User: How does an antibody grip a surface where greasy side chains lie among charges and exposed backbone, given that burying a polar group without a partner costs energy? That is the problem at a site of strands and loops on a DUF3795 domain-containing protein from Muribaculaceae.

The target sequence is: MEKKDCAAGANCCLECGEPLSGRCDKKFCGDYCRNAYNNRLHVSERRLMEGVNRKLAKNHKVLEKAAGPWSRLSELEKEGFAKSFFTGCRGYGICRTYECYDIRYRIAFGYLMKL

The starting antibody Fv is: VH: EVQLQQSGPELVQPGASVKISCKTSGYTFTKYFVHWVKQSHGKSLEWIGGIYPGYGFASYKQSFKDKATLTVDKSSSTAYMELNSLTSEDSAVYYCATEPFNYWGQGTLVTVSA VL: DILLTQSPAILSVSPGERVSFSCRASQSIENYLHWFQQRINGSPRLLIEYASDLESGIPSRFSGSGSGTDFTLTINSVESEDIADYYCQQISEDTVTFGSGTKLEIK

Co-folded model of the target and the binder:
């Protein structure tokens, strides 16, 4: 089964690659291809968000288990803490306050301090 | 009207220890680091370490880990730095400063006699 | 370790001239660079925070610029009271570092 080439300047379906007729802004040959294309985009977006959420959920569990109000950052990283993943931050340098959902913390001088 | 008032100058013998005080006022002492900075005559500023009075947590530049000890007294809003085993290389002016270095003490001259 | 290199070591200018102080970081520190003034026998005084934010009470002739690795403190029209040493400083999660300083002299 061979795909047809679109002529130079021709408009082609984003899903199946078939040449399109009609308006210059037409993107799909029909509802089947439009729905298939959009479904693949939604899966890709969901996988991206789920990946980030897994990092955040892991961080939250590590922070919940951390003993005392402060811990060595290197030890938390060994348990899977990913320093670059948080739900919010404000401030700068050693004054920066991070949020991982309901947990607030600071990172300074190689330590993490739960607030 | 934040103020940091340091203890007066010290003239000490080699091998002795000295404890410098930094009394703070005009802000919530337990919420901000207090930093300590060394300045030898004609030299740049050198960070020694900082202490977070809320938890008593202190961190040090590696070269000062065996030289300096930082403590606080929350009831008097006072930070302390103890320098041990003094040599002539420890002769300097020592400053305390608030996080983020916007308020400084007046400095404490430490002179280690030969 | 982040190294801050200030140049030149000494600036000598006439009153009313514009002067600029250079600070270069050995790696990117975004805008987390601060500038201090220290007059003879005085404590350091914060002039600029976060590369360009003028501290309250500092004359408007002082300004700061730069990001990443290259930073500049500028005095538009130098006054005699500006005779001092000038330091840049970075604050990271791991360290606090000061530059070597630049001395400002008035001819």
């Amino acid at each position: 089964m061979e795909k047809k080439d679109c002529a130079a300047g021709a408009n082609c379906c984003l899903e199946c690659g078939e040449p399109l007729s009609g308006r210059c802004d037409k993107k799909f040959c029909g509802d089947y291809c439009r729905n298939a294309y959009n479904n693949r985009l939604h899966v890709s977006e969901r996988r991206l968000m789920e990946g980030v959420n897994r990092k955040l959920a892991k961080n939250h569990k590590v922070l919940e288990k951390a003993a005392g109000p402060w811990s060595r950052l290197s030890e938390l990283e060994k348990e899977g803490f990913a320093k670059s993943f948080f739900t919010g931050c404000r401030g700068y340098g050693i004054c920066r306050t991070y949020e991982c959902y309901d947990i607030r913390y600071r990172i300074a001088f190689g330590y993490l301090m739960k607030l | 009207e934040v103020q940091l008032q340091q203890s007066g100058p010290e003239l000490v013998q080699p091998g002795a220890s000295v404890k410098i005080s930094c009394k703070t006022s005009g802000y919530t002492f337990t919420k901000y680091f207090v930093h300590w900075v060394k300045q030898s005559h004609g030299k740049s500023l050198e960070w020694i370490g900082g202490i977070y009075p809320g938890y008593g947590f202190a961190s040090y530049k590696q070269s000062f880990k065996d030289k300096a000890t930082l403590t606080v007294d929350k009831s008097s809003s006072t930070a302390y730095m103890e320098l041990n085993s003094l040599t002539s290389e420890d002769s300097a002016v020592y400053y305390c400063a608030t996080e983020p270095f916007n308020y400084w003490g007046q400095g404490t001259l430490v002179t280690v006699s030969a | 370790d982040i190294l801050l290199t200030q140049s030149p070591a000494i600036l000598s200018v006439s009153p009313g001239e514009r002067v600029s102080f250079s600070c270069r970081a050995s790696q990117s520190i975004e805008n987390y660079l601060h500038w201090f003034q220290q007059r003879i026998n005085g404590s350091p005084r914060l002039l600029i925070e976060y590369a360009s934010d003028l501290e309250s009470g500092i004359p408007s002739r002082f300004s700061g610029s730069g990001s990443g690795t290259d930073f500049t403190l500028t005095i538009n029209s130098v006054e005699s009271e500006d005779i001092a040493d000038y330091y840049c400083q970075q604050i990271s999660e791991d360290t606090v570092t000061f530059g070597s300083g630049t001395k400002l002299e008035i001819k």

Expert: Every structure and outcome here is a model's prediction, with nothing measured in a lab. Numbering runs sequentially along each chain, without an antibody numbering scheme. Each mutant is made from, and compared with, the incumbent, the best design so far. At first that is the starting Fv, which the model cannot place reliably on the target.

User: Predict the consequence of heavy Y52->R for target engagement.

Expert: Probably weaker engagement. An aromatic ring in CDR-H2 gives way to a flexible positive side chain. Neither version docks convincingly, so no contact explains the decline.

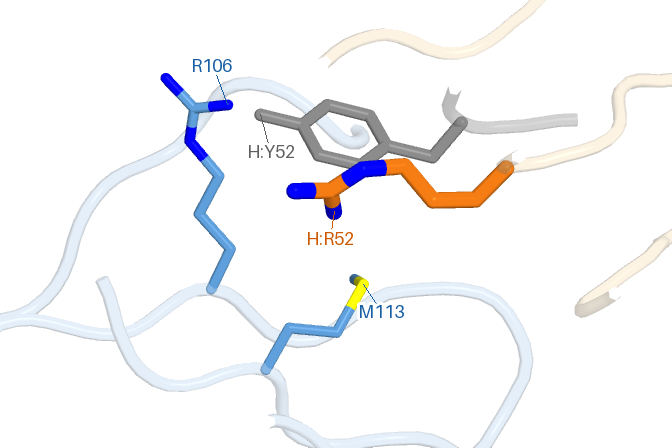
Heavy Y52->R near target R106 and M113, with the old side chain gray, the new one orange and target residues blue. Each close-up shows one of several predicted models, with close polar atoms joined by dashes; only those that persist from model to model count as bonds in the text.

User: Does the heavy Y52->V mutant retain less affinity than the incumbent?

Expert: Yes, it is predicted to retain less, and its placement stays uncertain. Since both a charged and a small greasy replacement fare worse, the tyrosine ring may be useful here.

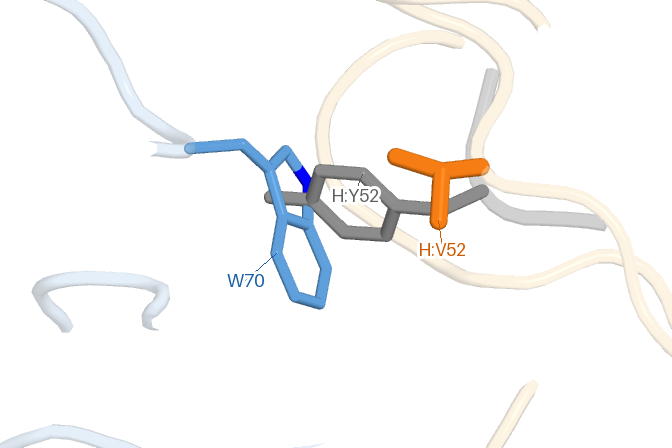
Heavy Y52->V near target W70, with the old binder laid onto the new pose.

User: Would heavy F57->R make the binder better?

Expert: Probably not; it looks worse. This puts a charge in place of another CDR-H2 ring, with no trustworthy pose to show what either touches.

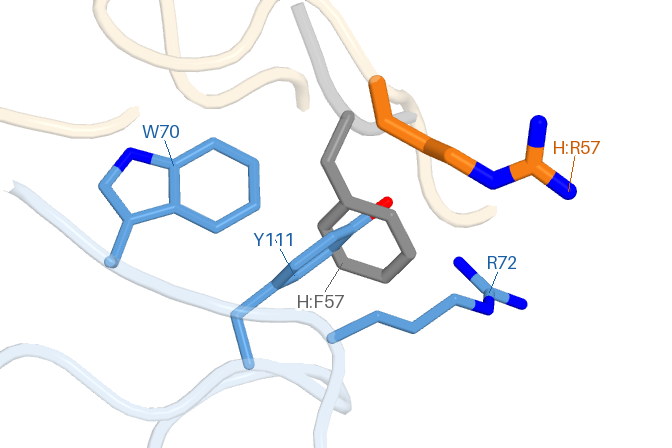
Heavy F57->R near target W70, R72 and Y111, with the old binder laid onto the new pose.

User: Tell me whether light S92->L + light E93->W affects binding.

Expert: It seems to: predicted binding weakens. CDR-L3 gains hydrophobic bulk and loses a negative charge, yet the complex remains ill defined, and neither change can be singled out.

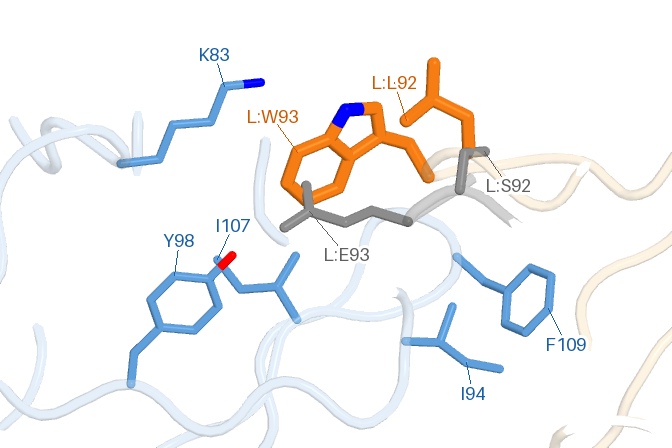
Light S92->L + light E93->W near target K83, I94, Y98, I107 and F109.

User: What should light Y32->F + light V96->W do to engagement?

Expert: Probably weaken it. CDR-L1 loses a hydroxyl and CDR-L3 gains a large ring. With no dependable pose, the cause is open.

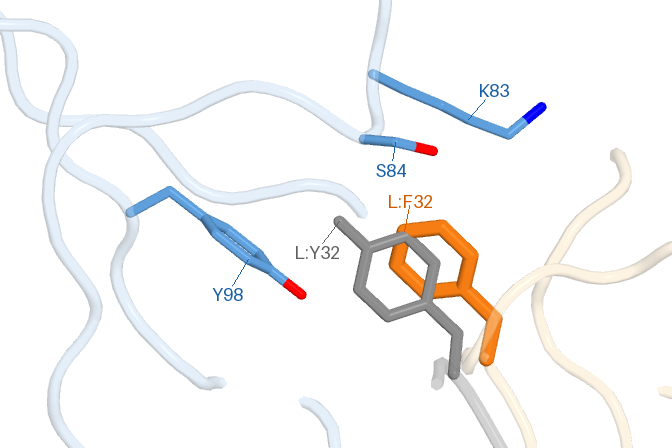
Light Y32->F near target K83, S84 and Y98, with the old binder laid onto the new pose.

User: Does light S92->L alone leave less affinity than the incumbent has?

Expert: Yes, less is expected, again without a settled pose. This leucine is unfavorable by itself, so the earlier pair says little about tryptophan at light 93.

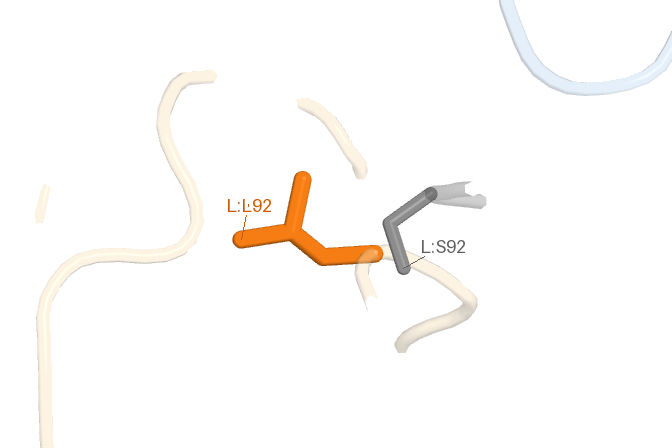
Light S92->L, with no target residue close enough to be drawn.

User: Would heavy E99->H improve the binder?

Expert: Probably not; it looks worse. A mostly neutral ring replaces an acid in CDR-H3, and the docking is too uncertain to identify a lost partner.

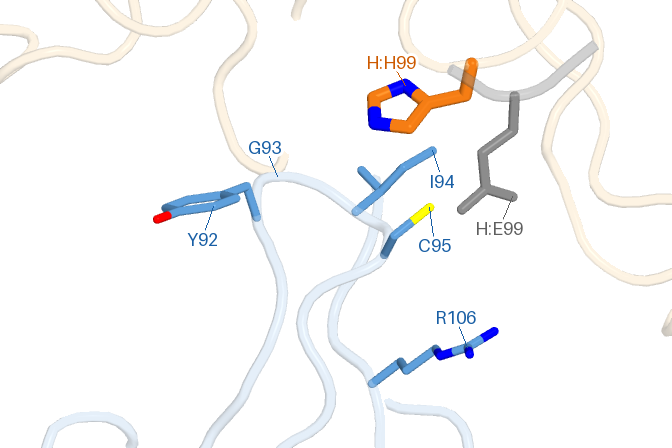
Heavy E99->H near target Y92, G93, I94, C95 and R106.

User: Does heavy E99->G affect how it binds?

Expert: It seems to: modelled binding weakens, with the pose still unresolved. Histidine and glycine both remove the negative charge, which hints that the glutamate is worth having. The starting design remains the incumbent.

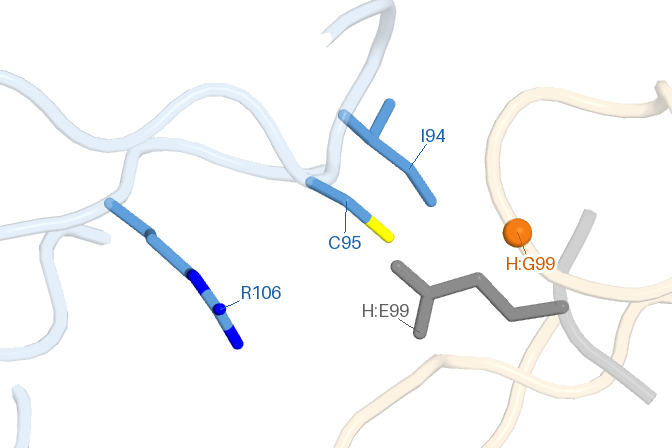
Heavy E99->G near target I94, C95 and R106.

User: Predict the consequence of heavy F57->L + light I29->V + light E93->Q.

Expert: Probably much stronger engagement, and all three changes enter the new incumbent. A well-defined pose appears. Heavy L57 nestles against target W70, Y111 and M113, a hydrophobic patch that plausibly suits a branched aliphatic side chain. Light Q93 rests on target I107, and its backbone hydrogen-bonds to the backbone of target F109. Light V29 makes no consistent contact with the target. Because the changes arrive together, none can claim the gain alone.

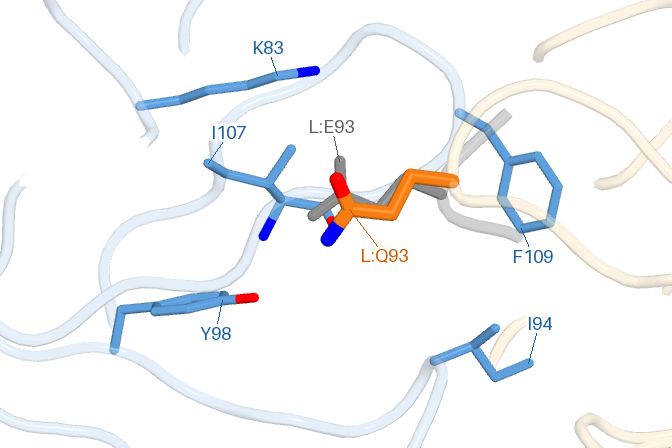
Light E93->Q near target K83, I94, Y98, I107 and F109.

User: Does the heavy L57->R + heavy S59->T + light I91->L mutant retain less affinity?

Expert: Yes, far less by prediction, and the defined pose is gone. In the incumbent, heavy L57 covers the target W70 patch, heavy S59 touches target F109 and hydrogen-bonds to its backbone, and light I91 meets target I94. Arginine on a greasy patch is a reasonable suspect, having also fared poorly earlier, but the two subtler changes could spoil close fits too.

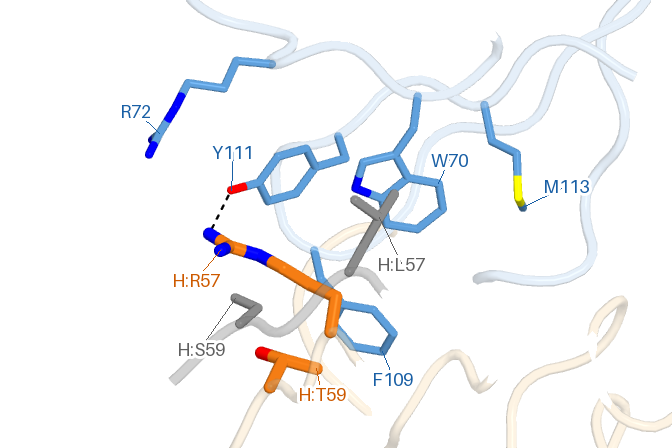
Heavy L57->R + heavy S59->T near target W70, R72, F109, Y111 and M113.

User: Would light D94->L make the binder better?

Expert: Probably not; it looks worse. This CDR-L3 aspartate only grazes target F109 and G110. The mutant adopts a different pose, with the leucine against target R47, G51 and R54 and a backbone hydrogen bond to R47. The new contacts apparently do not make up for the arrangement they replace.

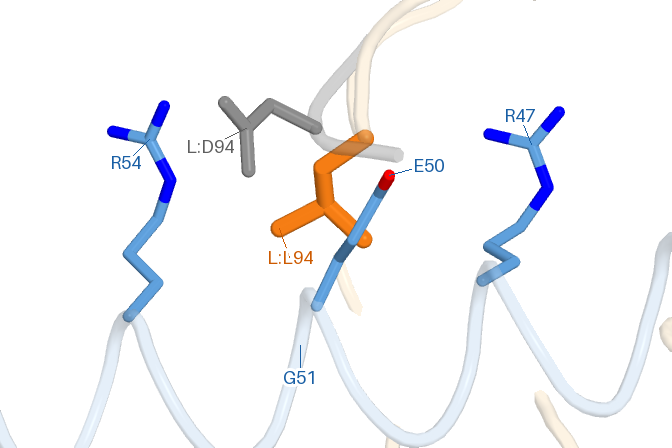
Light D94->L near target R47, E50, G51 and R54, with the old binder laid onto the new pose.

User: Tell me whether heavy P100->L affects binding.

Expert: It seems to: predicted binding improves, and this mutant becomes the incumbent. The CDR-H3 proline has no lasting contact with the target, whereas leucine reaches target I94 and C95. Covering that nonpolar loop surface likely outweighs the accompanying loss of contact between heavy F33 and target R106.

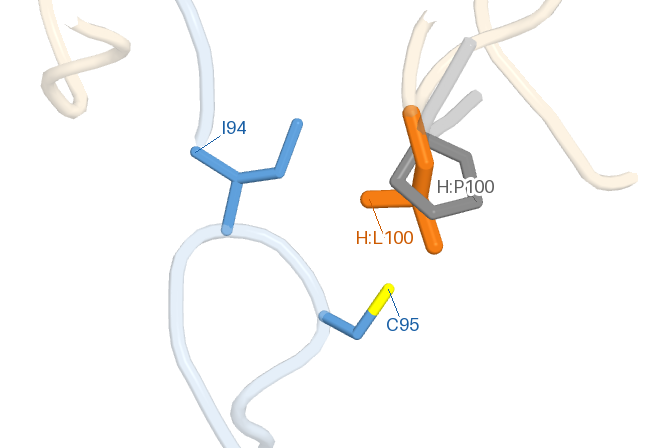
Heavy P100->L near target I94 and C95.

User: What follows for engagement from heavy F33->W + heavy A58->I?

Expert: Probably stronger engagement, and both changes carry forward. In CDR-H1, heavy F33 lies against target A108, F109 and M113; tryptophan keeps A108 and F109 and trades M113 for Y111. Heavy 58 makes a backbone hydrogen bond to target Y111 as either alanine or isoleucine. The broader ring may fit these aromatic neighbors better, though isoleucine could also help by steadying the backbone.

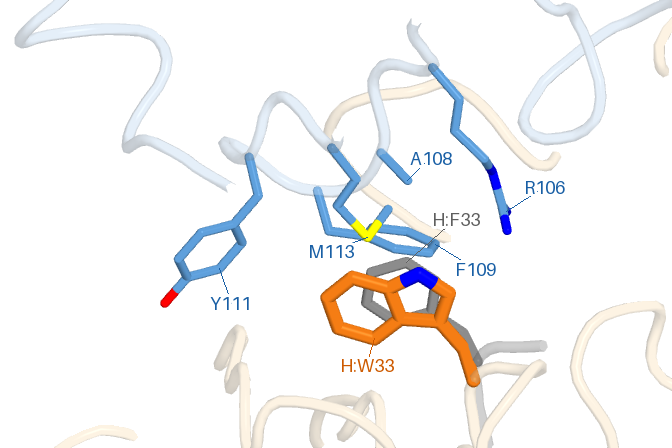
Heavy F33->W near target R106, A108, F109, Y111 and M113.

User: Does heavy L57->M + heavy E99->D + light Y50->I leave less affinity than the incumbent has?

Expert: Yes, less is predicted. Methionine at heavy 57 keeps target W70 and Y111 but loses M113. Heavy E99 lies along target I94 and forms a salt bridge with target R106; the shorter aspartate loses that bridge and only brushes I94. In CDR-L2, light Y50 leans on target Y92, while isoleucine finds no regular partner. Any of these losses could matter. The salt bridge does offer a possible reason why histidine and glycine also fare poorly at heavy 99.

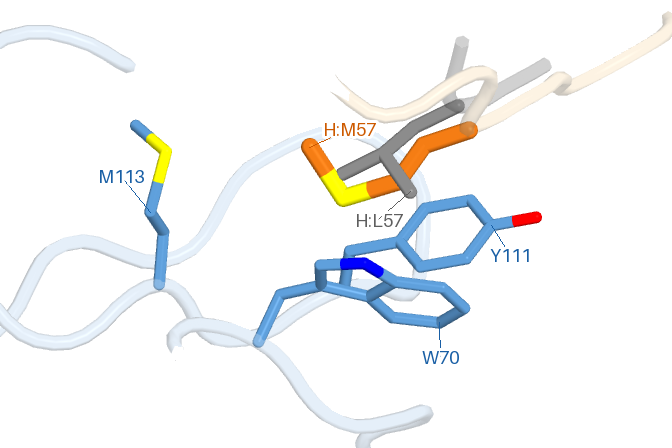
Heavy L57->M near target W70, Y111 and M113.

User: Would light Y32->W make the binder better?

Expert: Probably not; it looks about the same, so the incumbent stays. The tyrosine contacts target Y92 and G93 and hydrogen-bonds to target R96, while tryptophan keeps only G93. The contacts do not explain why those losses cost so little.

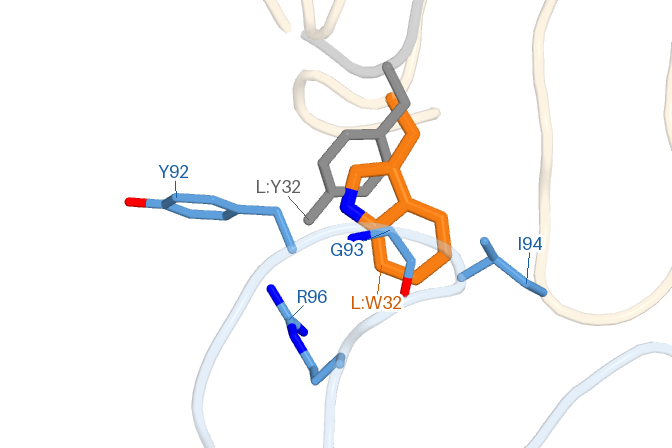
Light Y32->W near target Y92, G93, I94 and R96.

User: Does heavy Y55->D + light Q93->D affect how it binds?

Expert: It seems to: modelled binding weakens sharply, and no reliable pose survives. In the incumbent, heavy Y55 spreads over target P69, W70 and M113. Light Q93 hydrogen-bonds to target Y98, besides its contacts with I107 and the F109 backbone. Short, charged aspartates would cover these surfaces poorly and be costly to bury, although their separate effects are unknown.

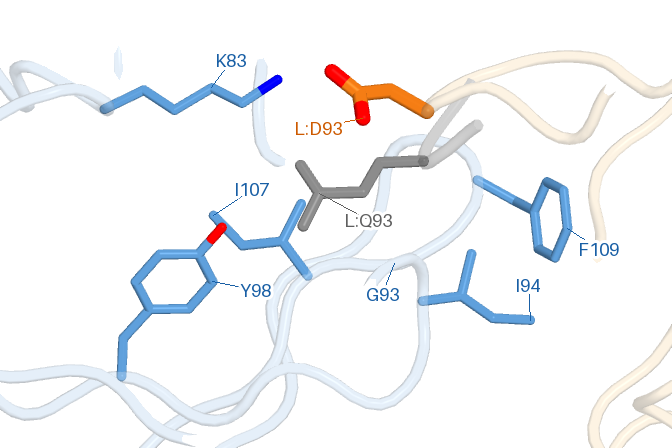
Light Q93->D near target K83, G93, I94, Y98, I107 and F109, with the mutant laid onto the earlier design's pose.

User: Predict the consequence of heavy L57->E + heavy L100->E.

Expert: Probably far weaker engagement, and the model can no longer place the antibody with confidence. Heavy L57 covers target W70, Y111 and M113, and heavy L100 covers target I94 and C95. Neither patch offers a positive charge, so the likely trouble is pulling carboxylates out of water without compensation, at one position or both.

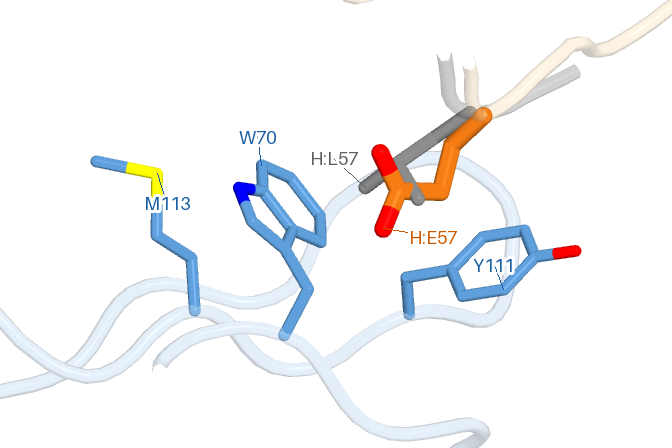
Heavy L57->E near target W70, Y111 and M113.

User: Which design is best overall?

Expert: The incumbent, which carries heavy F33->W + heavy F57->L + heavy A58->I + heavy P100->L + light I29->V + light E93->Q. It has a confidently modelled interface and is predicted to bind far better than the start.

Its sequence is: VH: EVQLQQSGPELVQPGASVKISCKTSGYTFTKYWVHWVKQSHGKSLEWIGGIYPGYGLISYKQSFKDKATLTVDKSSSTAYMELNSLTSEDSAVYYCATELFNYWGQGTLVTVSA VL: DILLTQSPAILSVSPGERVSFSCRASQSVENYLHWFQQRINGSPRLLIEYASDLESGIPSRFSGSGSGTDFTLTINSVESEDIADYYCQQISQDTVTFGSGTKLEIK

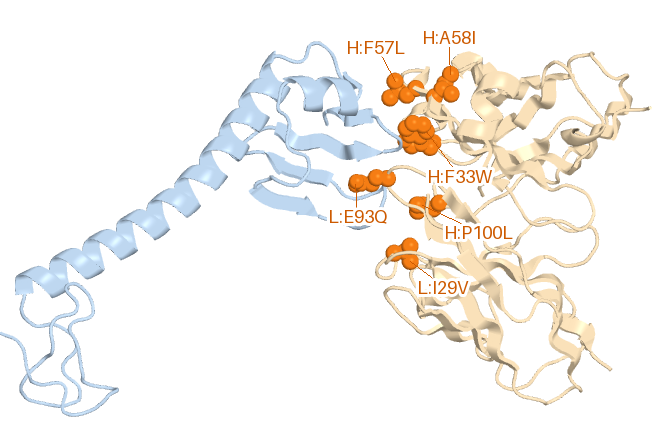
The whole final complex, with the target pale blue, the binder pale orange and side chains that differ from the start as orange spheres.

User: What does this target want from a binder?

Expert: The predictions favor hydrophobic coverage of three neighboring areas. Around target W70, Y111 and M113, they favor leucine at heavy 57 with tyrosines at heavy 52 and 55. Target F109 is surrounded by heavy W33, H35, W47 and S59 and light V96. The loop from target Y92 to C95 takes aliphatic side chains at heavy 100 and light 91 and aromatic rings at light 32 and 50, with tyrosine or tryptophan about equal at light 32.

The favored polar groups have specific partners: a glutamate at heavy 99 long enough to reach target R106, a neutral glutamine at light 93 for target Y98, and a serine at heavy 59 for the target F109 backbone. The backbones of heavy 58 and light 93 add hydrogen bonds to target Y111 and F109.

The predictions argue against charges at heavy 55, 57 and 100, replacing heavy Y52, shortening or neutralizing heavy E99, acids at light 93, and leucine at light 92 or 94. Several of these preferences rest on combined changes or uncertain poses, so they are less secure than the predicted benefit of leucine at heavy 100, which appears on its own.